Engineer: The target is a WXG100 family type VII secretion target from Lachnospiraceae, and the site is a helical surface. Our binder is an antibody Fv.

The target sequence is: MANALIKVDFEKAFQQANELDEIAANLDNLQKTDLADCMAEVSRNWTGDHADNYIKKGAKTRNDINETARDLKNVANAIREMAKRHKKAEEDAEKIANIRTYRN

The starting heavy chain (HC) and light chain (LC) are: VH: EVQLVESGGGLVQPGGSLRLSCAASGYTFSLDGFHWVRQAPGKGLEWVARVSGLSGLASYNQKFKGRFTLSVDNSKNTAYLQMNSLRAEDTAVYYCARGSIDWWGQGTLVTVSS VL: DIQMTQSPSSLSASVGDRVTITCRSSQSISDGYGMNYLHWYQQKPGKAPKLLIYTADNLESGVPSRFSGSGSGTDFTLTISSLQPEDFATYFCSQNYSDTSTFGQGTKVEIK

Here is the predicted structure of the unmutated complex.
């Protein structure tokens, strides 16, 4: 019973971390493909203050998405590390309890 | 039109704490993010921390090992840098900058000395 | 961390000279999709830094056209085509490709 509950909590934490990684990858792909292509098209075809402002804002947006994607991956890893530490602590406590109780 | 004004610097003893403020006008921290960057006297620039404009998530230079904490008071449009366990090497001018690090305040001096 | 190394550390030049400053990163700061996460700043004594060039080769609004940037990957250059008295400052490159942003050590430009 206790091992099954620890396994379920561990699996849920890793599932949430994997979902964060997927969101991060999707955001990163958005800025590297769709936004980059739009910016390249503007840079080739338009000149003037409005085009320059669009390129600056586009570069800022790509930067912000890149930072956000990195931040989400870091949160996912922190979740995995906390889950590993929690699982080990519960397994260690269960080993101690099993030594004490010869029955159940 | 954008103005960023740092304050809260001063003389503090080693091990002490200090909270720096950055008041903004023409710019909204909660939407566009911000950075803190420092410069020791006669030295180069060192990035301290940021809040991302899109996510609102913070990232810190690990050199400081969690001694520094960012926060924002949206009602005052003011960003803060809480600095704890200060050391002599933390002596610097501290700048805030908006999220693309394209506009800087004038800085506030922090001196950590006995 | 990604180290940023500028060259030279200082230089003296006359008004009208062409000045070049290089910045080298310890690893690539290009994403292979058109972004170079490299920026150039100007700092005058007693003042905050001012952004000149963002993403390697894009001139910030209000910056004179005598400033230009080039490069990709690990090697970047700031060029001042005709040095003016007001260009007398220290110049820094920076990267924000990695989680920890870093700056070059600076290049001081002095007028002869």

Analyst: All structures and binding outcomes here are computed and would need experiments to confirm them. Numbering is sequential along each chain. Binder residues carry HC or LC, and unprefixed residues are the target's. The site runs mainly from Lys56 to Ala78 and is rich in charged and polar side chains.

Engineer: How do HC Ser100Asp and LC Glu60Thr fare together?

Analyst: Predicted binding is about the same. HC Asp100 makes a salt bridge with Lys60, which the serine only rests against, while LC Thr60 gives up the glutamate's bridge to Lys56. Gain and loss may cancel. The starting design remains the incumbent, the best so far and the base for each new candidate.

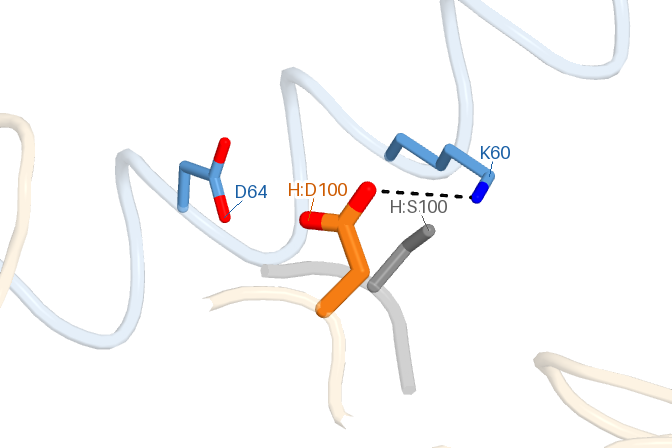
HC Ser100Asp near Lys60 and Asp64, with the old side chain gray, the new one orange and target residues blue. Dashes in these pictures mark polar contacts in a single prediction; the text counts only contacts that most of the models share.

Engineer: What about HC Arg50Lys with HC Ser55Lys?

Analyst: It is a comparable predicted binder, so neither mutation is kept. HC Lys50 retains the arginine's salt bridge to Asp71 but loses the one to Glu67. HC Ser55 lies against Thr68, whereas its replacement finds no lasting partner. Why these losses cost so little is unclear.

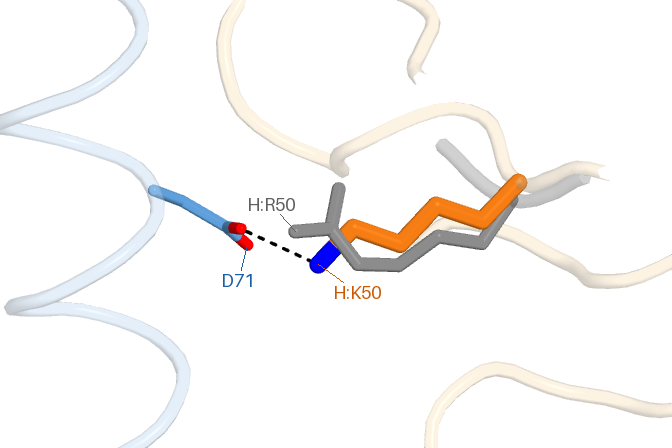
HC Arg50Lys near Asp71, with the old binder superimposed on the new pose.

Engineer: And LC Tyr54Gln, in the framework?

Analyst: Predicted binding hardly moves, and the incumbent stays. The tyrosine lies against Lys56 and Ala59 and hydrogen-bonds to the Lys56 backbone, while glutamine only grazes Lys60 and Asn63. Elsewhere, Glu67 trades its bridge with HC Arg50 for a hydrogen bond with LC Asn96. The ring seems dispensable here.

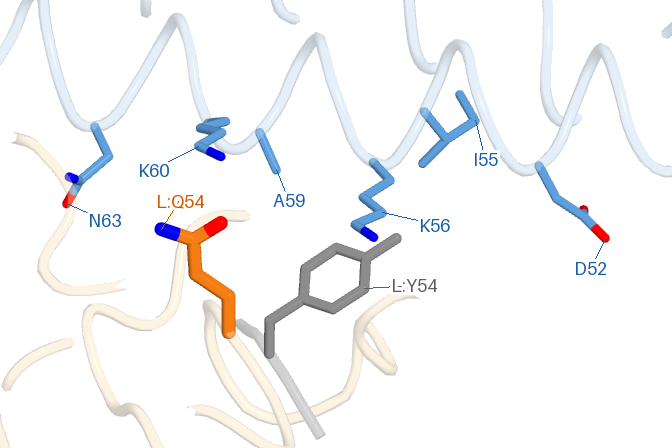
LC Tyr54Gln among Lys56, Ala59, Lys60 and Asn63.

Engineer: What does LC Asn96Leu do in CDR-L3?

Analyst: It gives a far poorer predicted binder. The asparagine hydrogen-bonds to Asn63, which a leucine side chain cannot do. LC Leu96 makes a backbone hydrogen bond to Arg70, but LC Ser98 loses its own. I infer that this polar pocket suits an amide better than a hydrocarbon.

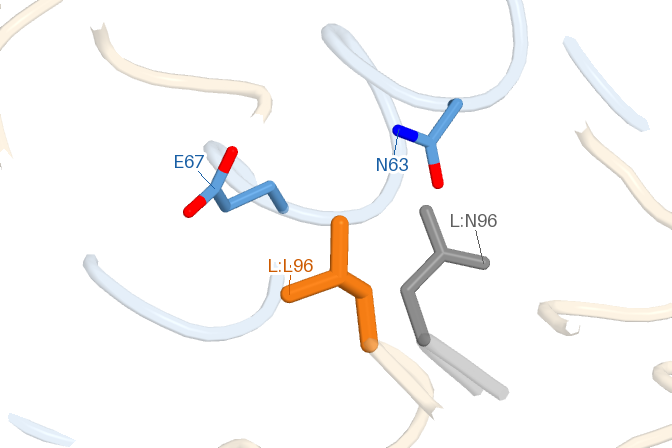
LC Asn96Leu beside Asn63 and Glu67.

Engineer: How about HC Ser59Lys in CDR-H2?

Analyst: This is a better predicted binder and becomes the incumbent. The serine only brushes Asp71, while the longer lysine reaches Asn74, as HC Leu57 now does too. HC Arg50 loses its bridge to Glu67 but also escapes the like charge of Arg70, and LC Asn96 hydrogen-bonds to Glu67. Both reach and rearrangement may contribute.

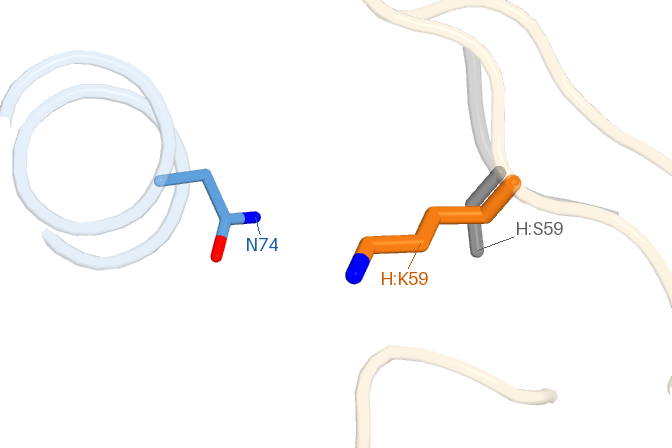
HC Ser59Lys near Asn74, with the old binder superimposed on the new pose.

Engineer: With HC Lys59 in place, what comes of LC Met35Gln in CDR-L1?

Analyst: A much poorer predicted binder. Methionine nestles against Ala59, Arg62 and Asn63. Glutamine hydrogen-bonds to Arg62 and the Ala59 backbone, but fits closely only against Arg62. The recently gained contacts of HC Leu57 with Asn74 and LC Asn96 with Glu67 also disappear. In this setting, the new bonds apparently fail to compensate.

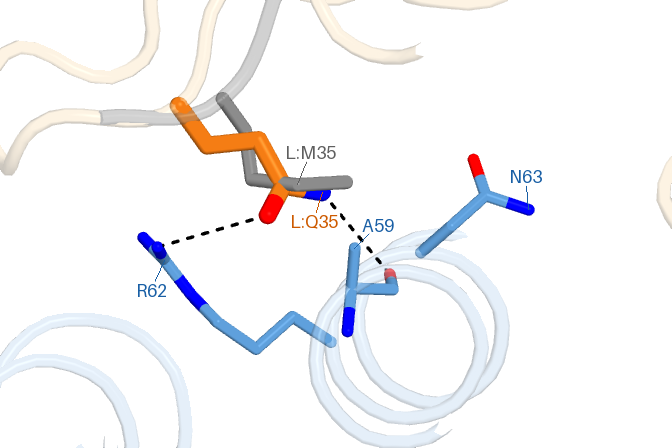
LC Met35Gln with Ala59, Arg62 and Asn63.

Engineer: Suppose LC Met35Gln comes with LC Asp99Asn, in CDR-L3?

Analyst: That candidate is also a far poorer predicted binder. Besides replacing the methionine, it neutralizes an aspartate that forms a salt bridge with Arg70 and a hydrogen bond with Asn74. Its placement on the target is uncertain, so I cannot describe new contacts or divide the blame.

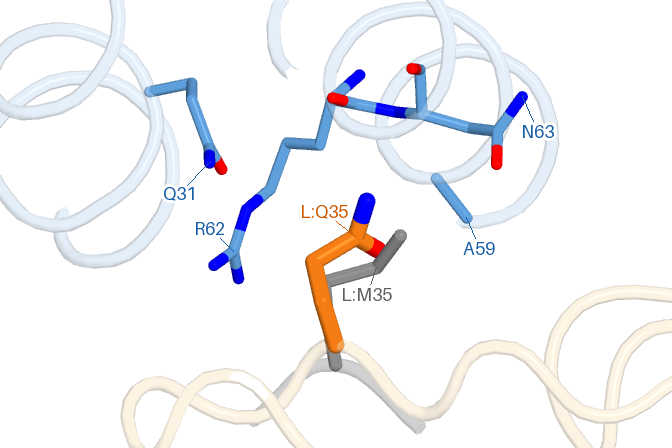
LC Met35Gln near Ala59, Arg62 and Asn63, with the candidate overlaid on the earlier design's pose.

Engineer: And LC Met35Gln with HC Asp32Lys, in CDR-H1?

Analyst: The pair makes a much poorer predicted binder. Neither residue at HC position 32 engages the target consistently. LC Gln35 bonds to the Ala59 backbone and sits against Ala59 and Arg62, but lacks methionine's contact with Asn63. The charge reversal offers no rescue.

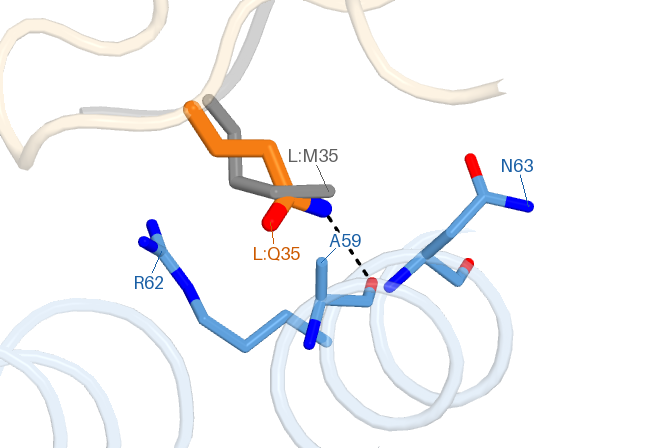
LC Met35Gln beside Ala59, Arg62 and Asn63.

Engineer: What happens with LC Asp99Tyr?

Analyst: The predicted binder is far poorer. Tyrosine puts a large neutral ring where the aspartate pairs with Arg70 and Asn74. No reliable arrangement of the complex emerges, so lost charge and added bulk both remain possible causes.

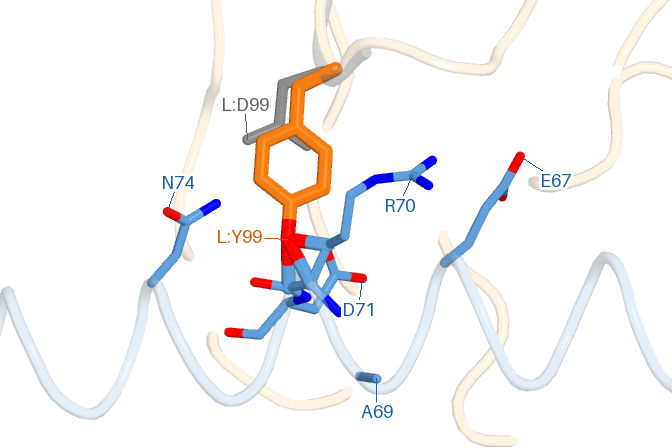
LC Asp99Tyr near Arg70, Asp71 and Asn74.

Engineer: What if HC Asp32Lys accompanies LC Asp99Asn?

Analyst: We get a much poorer predicted binder. HC Lys32 forms a salt bridge with Asp64, where the aspartate has no regular partner. LC Asn99 keeps the hydrogen bond to Asn74 but loses the bridge to Arg70. This suggests that a salt bridge gained in one place need not replace one lost in another.

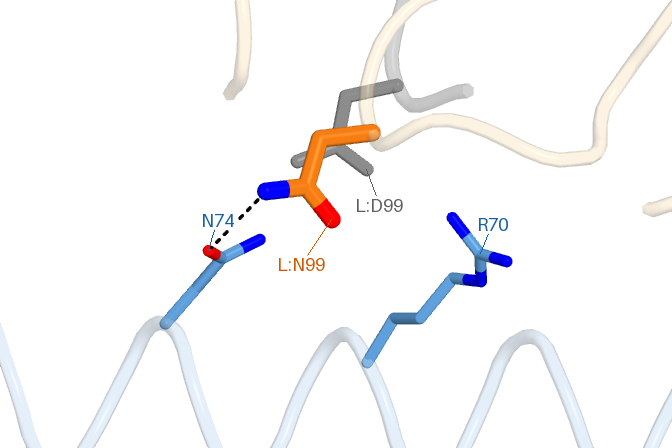
LC Asp99Asn with Arg70 and Asn74.

Engineer: How does HC Arg50Ser with LC Gly34Trp compare?

Analyst: It is a far poorer predicted binder. In the incumbent, HC Arg50 only skims Asn74 and LC Gly34 only skims Arg62, so those contacts explain little. Tryptophan might crowd the site or distort CDR-L1, but the candidate cannot be placed dependably and neither mutation is isolated.

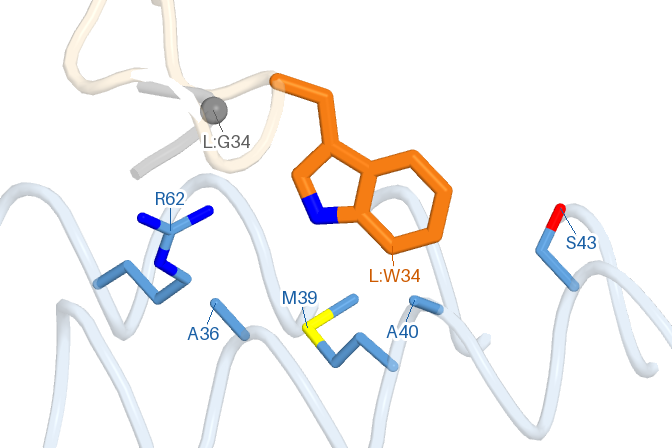
LC Gly34Trp near Ala36, Met39, Ala40, Ser43 and Arg62.

Engineer: And HC Ser55Asn, in CDR-H2?

Analyst: That yields a much poorer predicted binder. In this incumbent the serine hydrogen-bonds to Asp71 through both side chain and backbone, while the asparagine's contacts are unresolved. A small hydroxyl may fit best in this arrangement. The earlier tolerance of lysine comes from a design where the serine meets Thr68 instead.

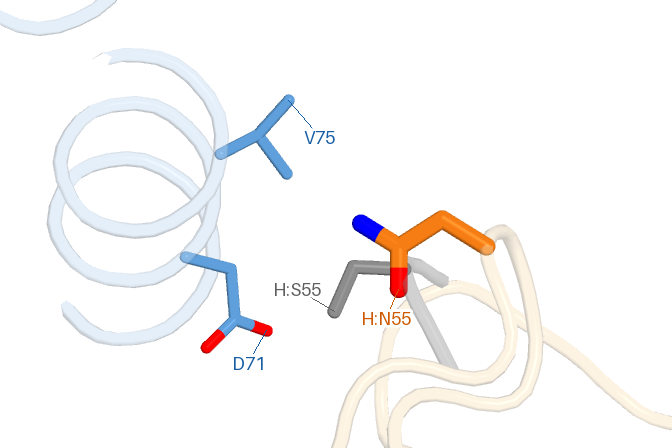
HC Ser55Asn beside Asp71 and Val75.

Engineer: What does LC Asp99Asn do alone?

Analyst: By itself it makes a far poorer predicted binder. There is no trustworthy geometry to inspect, but asparagine is nearly the size of aspartate and lacks its charge. That points to the salt bridge with Arg70 as the important feature.

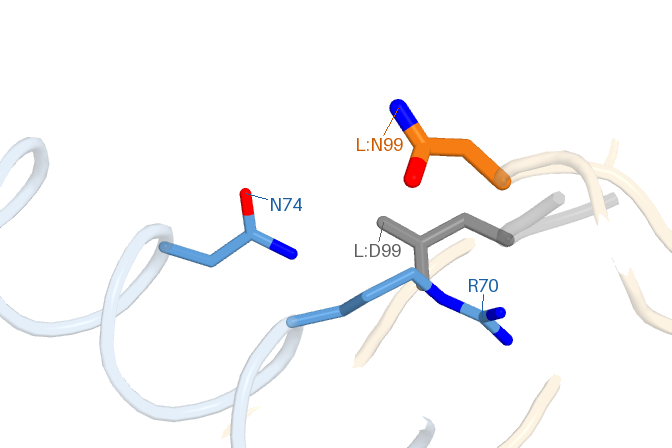
LC Asp99Asn near Arg70 and Asn74.

Engineer: How about LC Tyr37Phe with LC Asp99Thr?

Analyst: Together they give a much poorer predicted binder. LC Tyr37, in CDR-L1, leans on Asn63 and Asn66, and phenylalanine removes its hydroxyl. Threonine removes the charge facing Arg70, which could be enough to explain the drop. With the new contacts uncertain, the hydroxyl's value stays unknown.

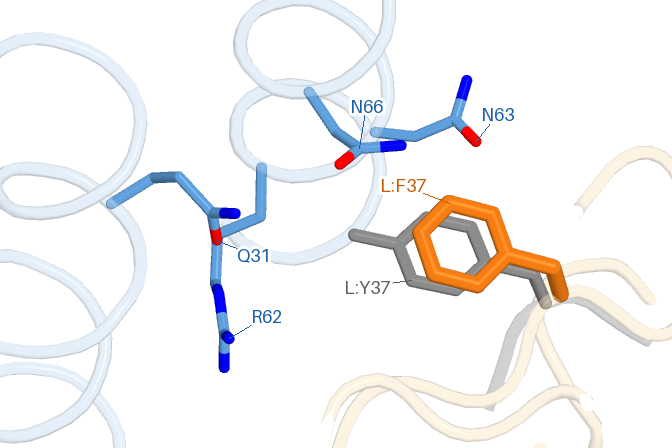
LC Tyr37Phe near Asn63 and Asn66, with the candidate overlaid on the earlier design's pose.

Engineer: What about HC Asp102Met, in CDR-H3, with LC Met35Gln?

Analyst: The candidate is a better predicted binder, and both mutations join HC Lys59 in the incumbent. LC Gln35 again trades methionine's broader contact for a bond to the Ala59 backbone and a fit against Arg62. Neither residue at HC position 102 holds a stable target contact, yet HC Ser100 gains a hydrogen bond to Asn63 and HC Arg50 recovers its bridge to Glu67, which LC Asn96 releases.

Since LC Met35Gln alone is strongly unfavorable, HC Asp102Met makes the difference in this combination, perhaps by repositioning CDR-H3. Whether it would help without the glutamine is unknown.

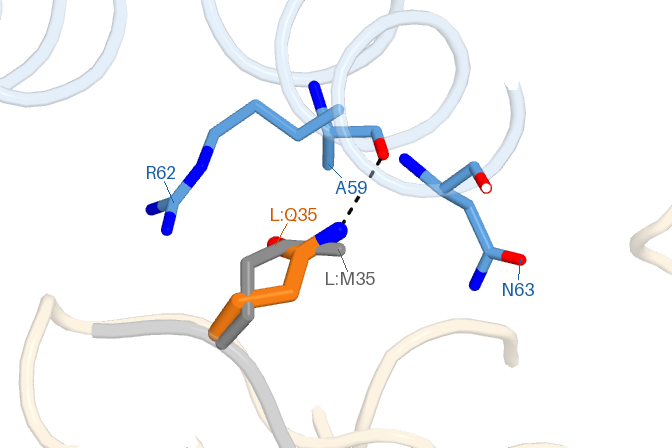
LC Met35Gln among Ala59, Arg62 and Asn63.

Engineer: On that incumbent, what does HC Ser100Tyr do?

Analyst: It produces a far poorer predicted binder. The serine now hydrogen-bonds to Asn63 and Asp64 and tucks against Glu67. Tyrosine rests on Lys60 and Asn63 without those bonds, and HC Leu54 loses touch with Leu72. The ring probably carries its hydroxyl too far out to serve the same partners.

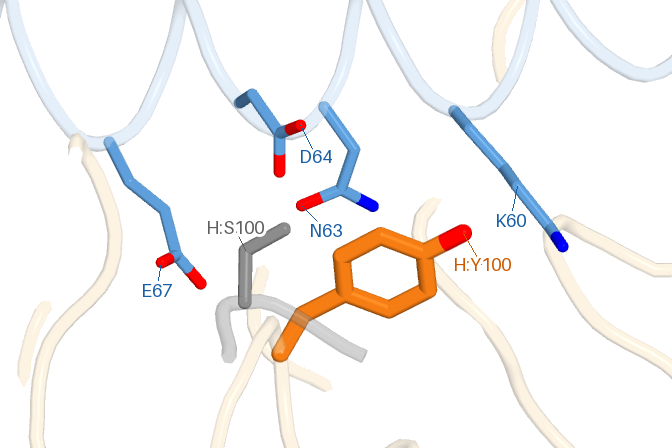
HC Ser100Tyr with Lys60, Asn63, Asp64 and Glu67.

Engineer: And LC Asp99Asn in this background?

Analyst: It is a poorer predicted binder, though the drop is smaller than before. The hydrogen bond to Asn74 survives and the salt bridge to Arg70 goes, again suggesting that the charge matters.

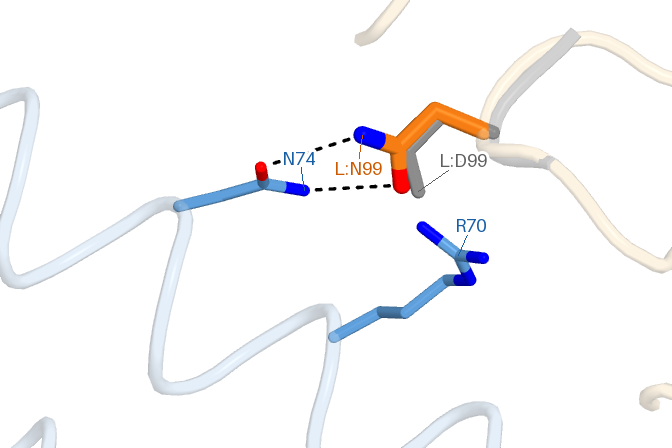
LC Asp99Asn beside Arg70 and Asn74.

Engineer: Which design comes out best overall?

Analyst: The incumbent carrying HC Ser59Lys, HC Asp102Met and LC Met35Gln. It is a far better predicted binder than the start, with a confidently modelled interface.

Its sequences are: VH: EVQLVESGGGLVQPGGSLRLSCAASGYTFSLDGFHWVRQAPGKGLEWVARVSGLSGLAKYNQKFKGRFTLSVDNSKNTAYLQMNSLRAEDTAVYYCARGSIMWWGQGTLVTVSS VL: DIQMTQSPSSLSASVGDRVTITCRSSQSISDGYGQNYLHWYQQKPGKAPKLLIYTADNLESGVPSRFSGSGSGTDFTLTISSLQPEDFATYFCSQNYSDTSTFGQGTKVEIK

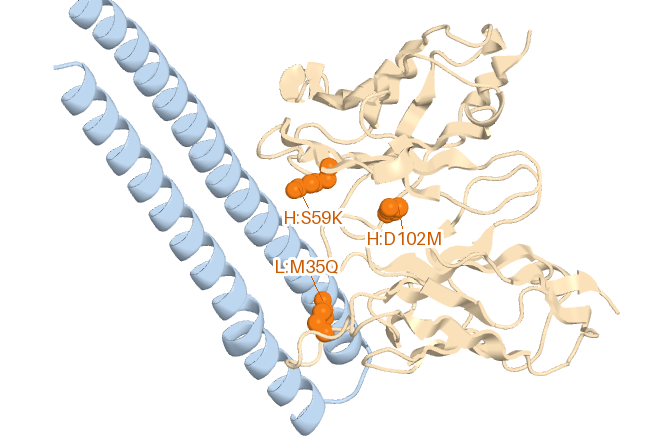
The whole final complex, with the target pale blue, the binder pale orange and side chains that differ from the start as orange spheres.

Engineer: So what does this target want from a binder?

Analyst: The predictions most consistently favor a negative charge at LC position 99, where aspartate meets Arg70 and Asn74. They also favor compact hydrogen-bonding residues around Asn63, namely LC Asn96 and HC Ser100. In the final model, HC Arg50 pairs with Glu67 and Asp71, LC Asp31 with Arg62, and LC Glu60 with Lys60, while HC Leu54 and HC Leu57 cover Leu72 and Val75, though the separate worth of these contacts is unestablished.

Lysine is favored at HC position 59, as is methionine at HC position 102 alongside LC Gln35. Neither heavy-chain residue is among the final steady contacts, so their benefit may be indirect. The predictions argue against neutralizing LC Asp99, putting leucine at LC position 96 or tyrosine at HC position 100, swapping HC Ser55 for asparagine where it bonds to Asp71, combining HC Arg50Ser with LC Gly34Trp, and introducing LC Gln35 without HC Met102.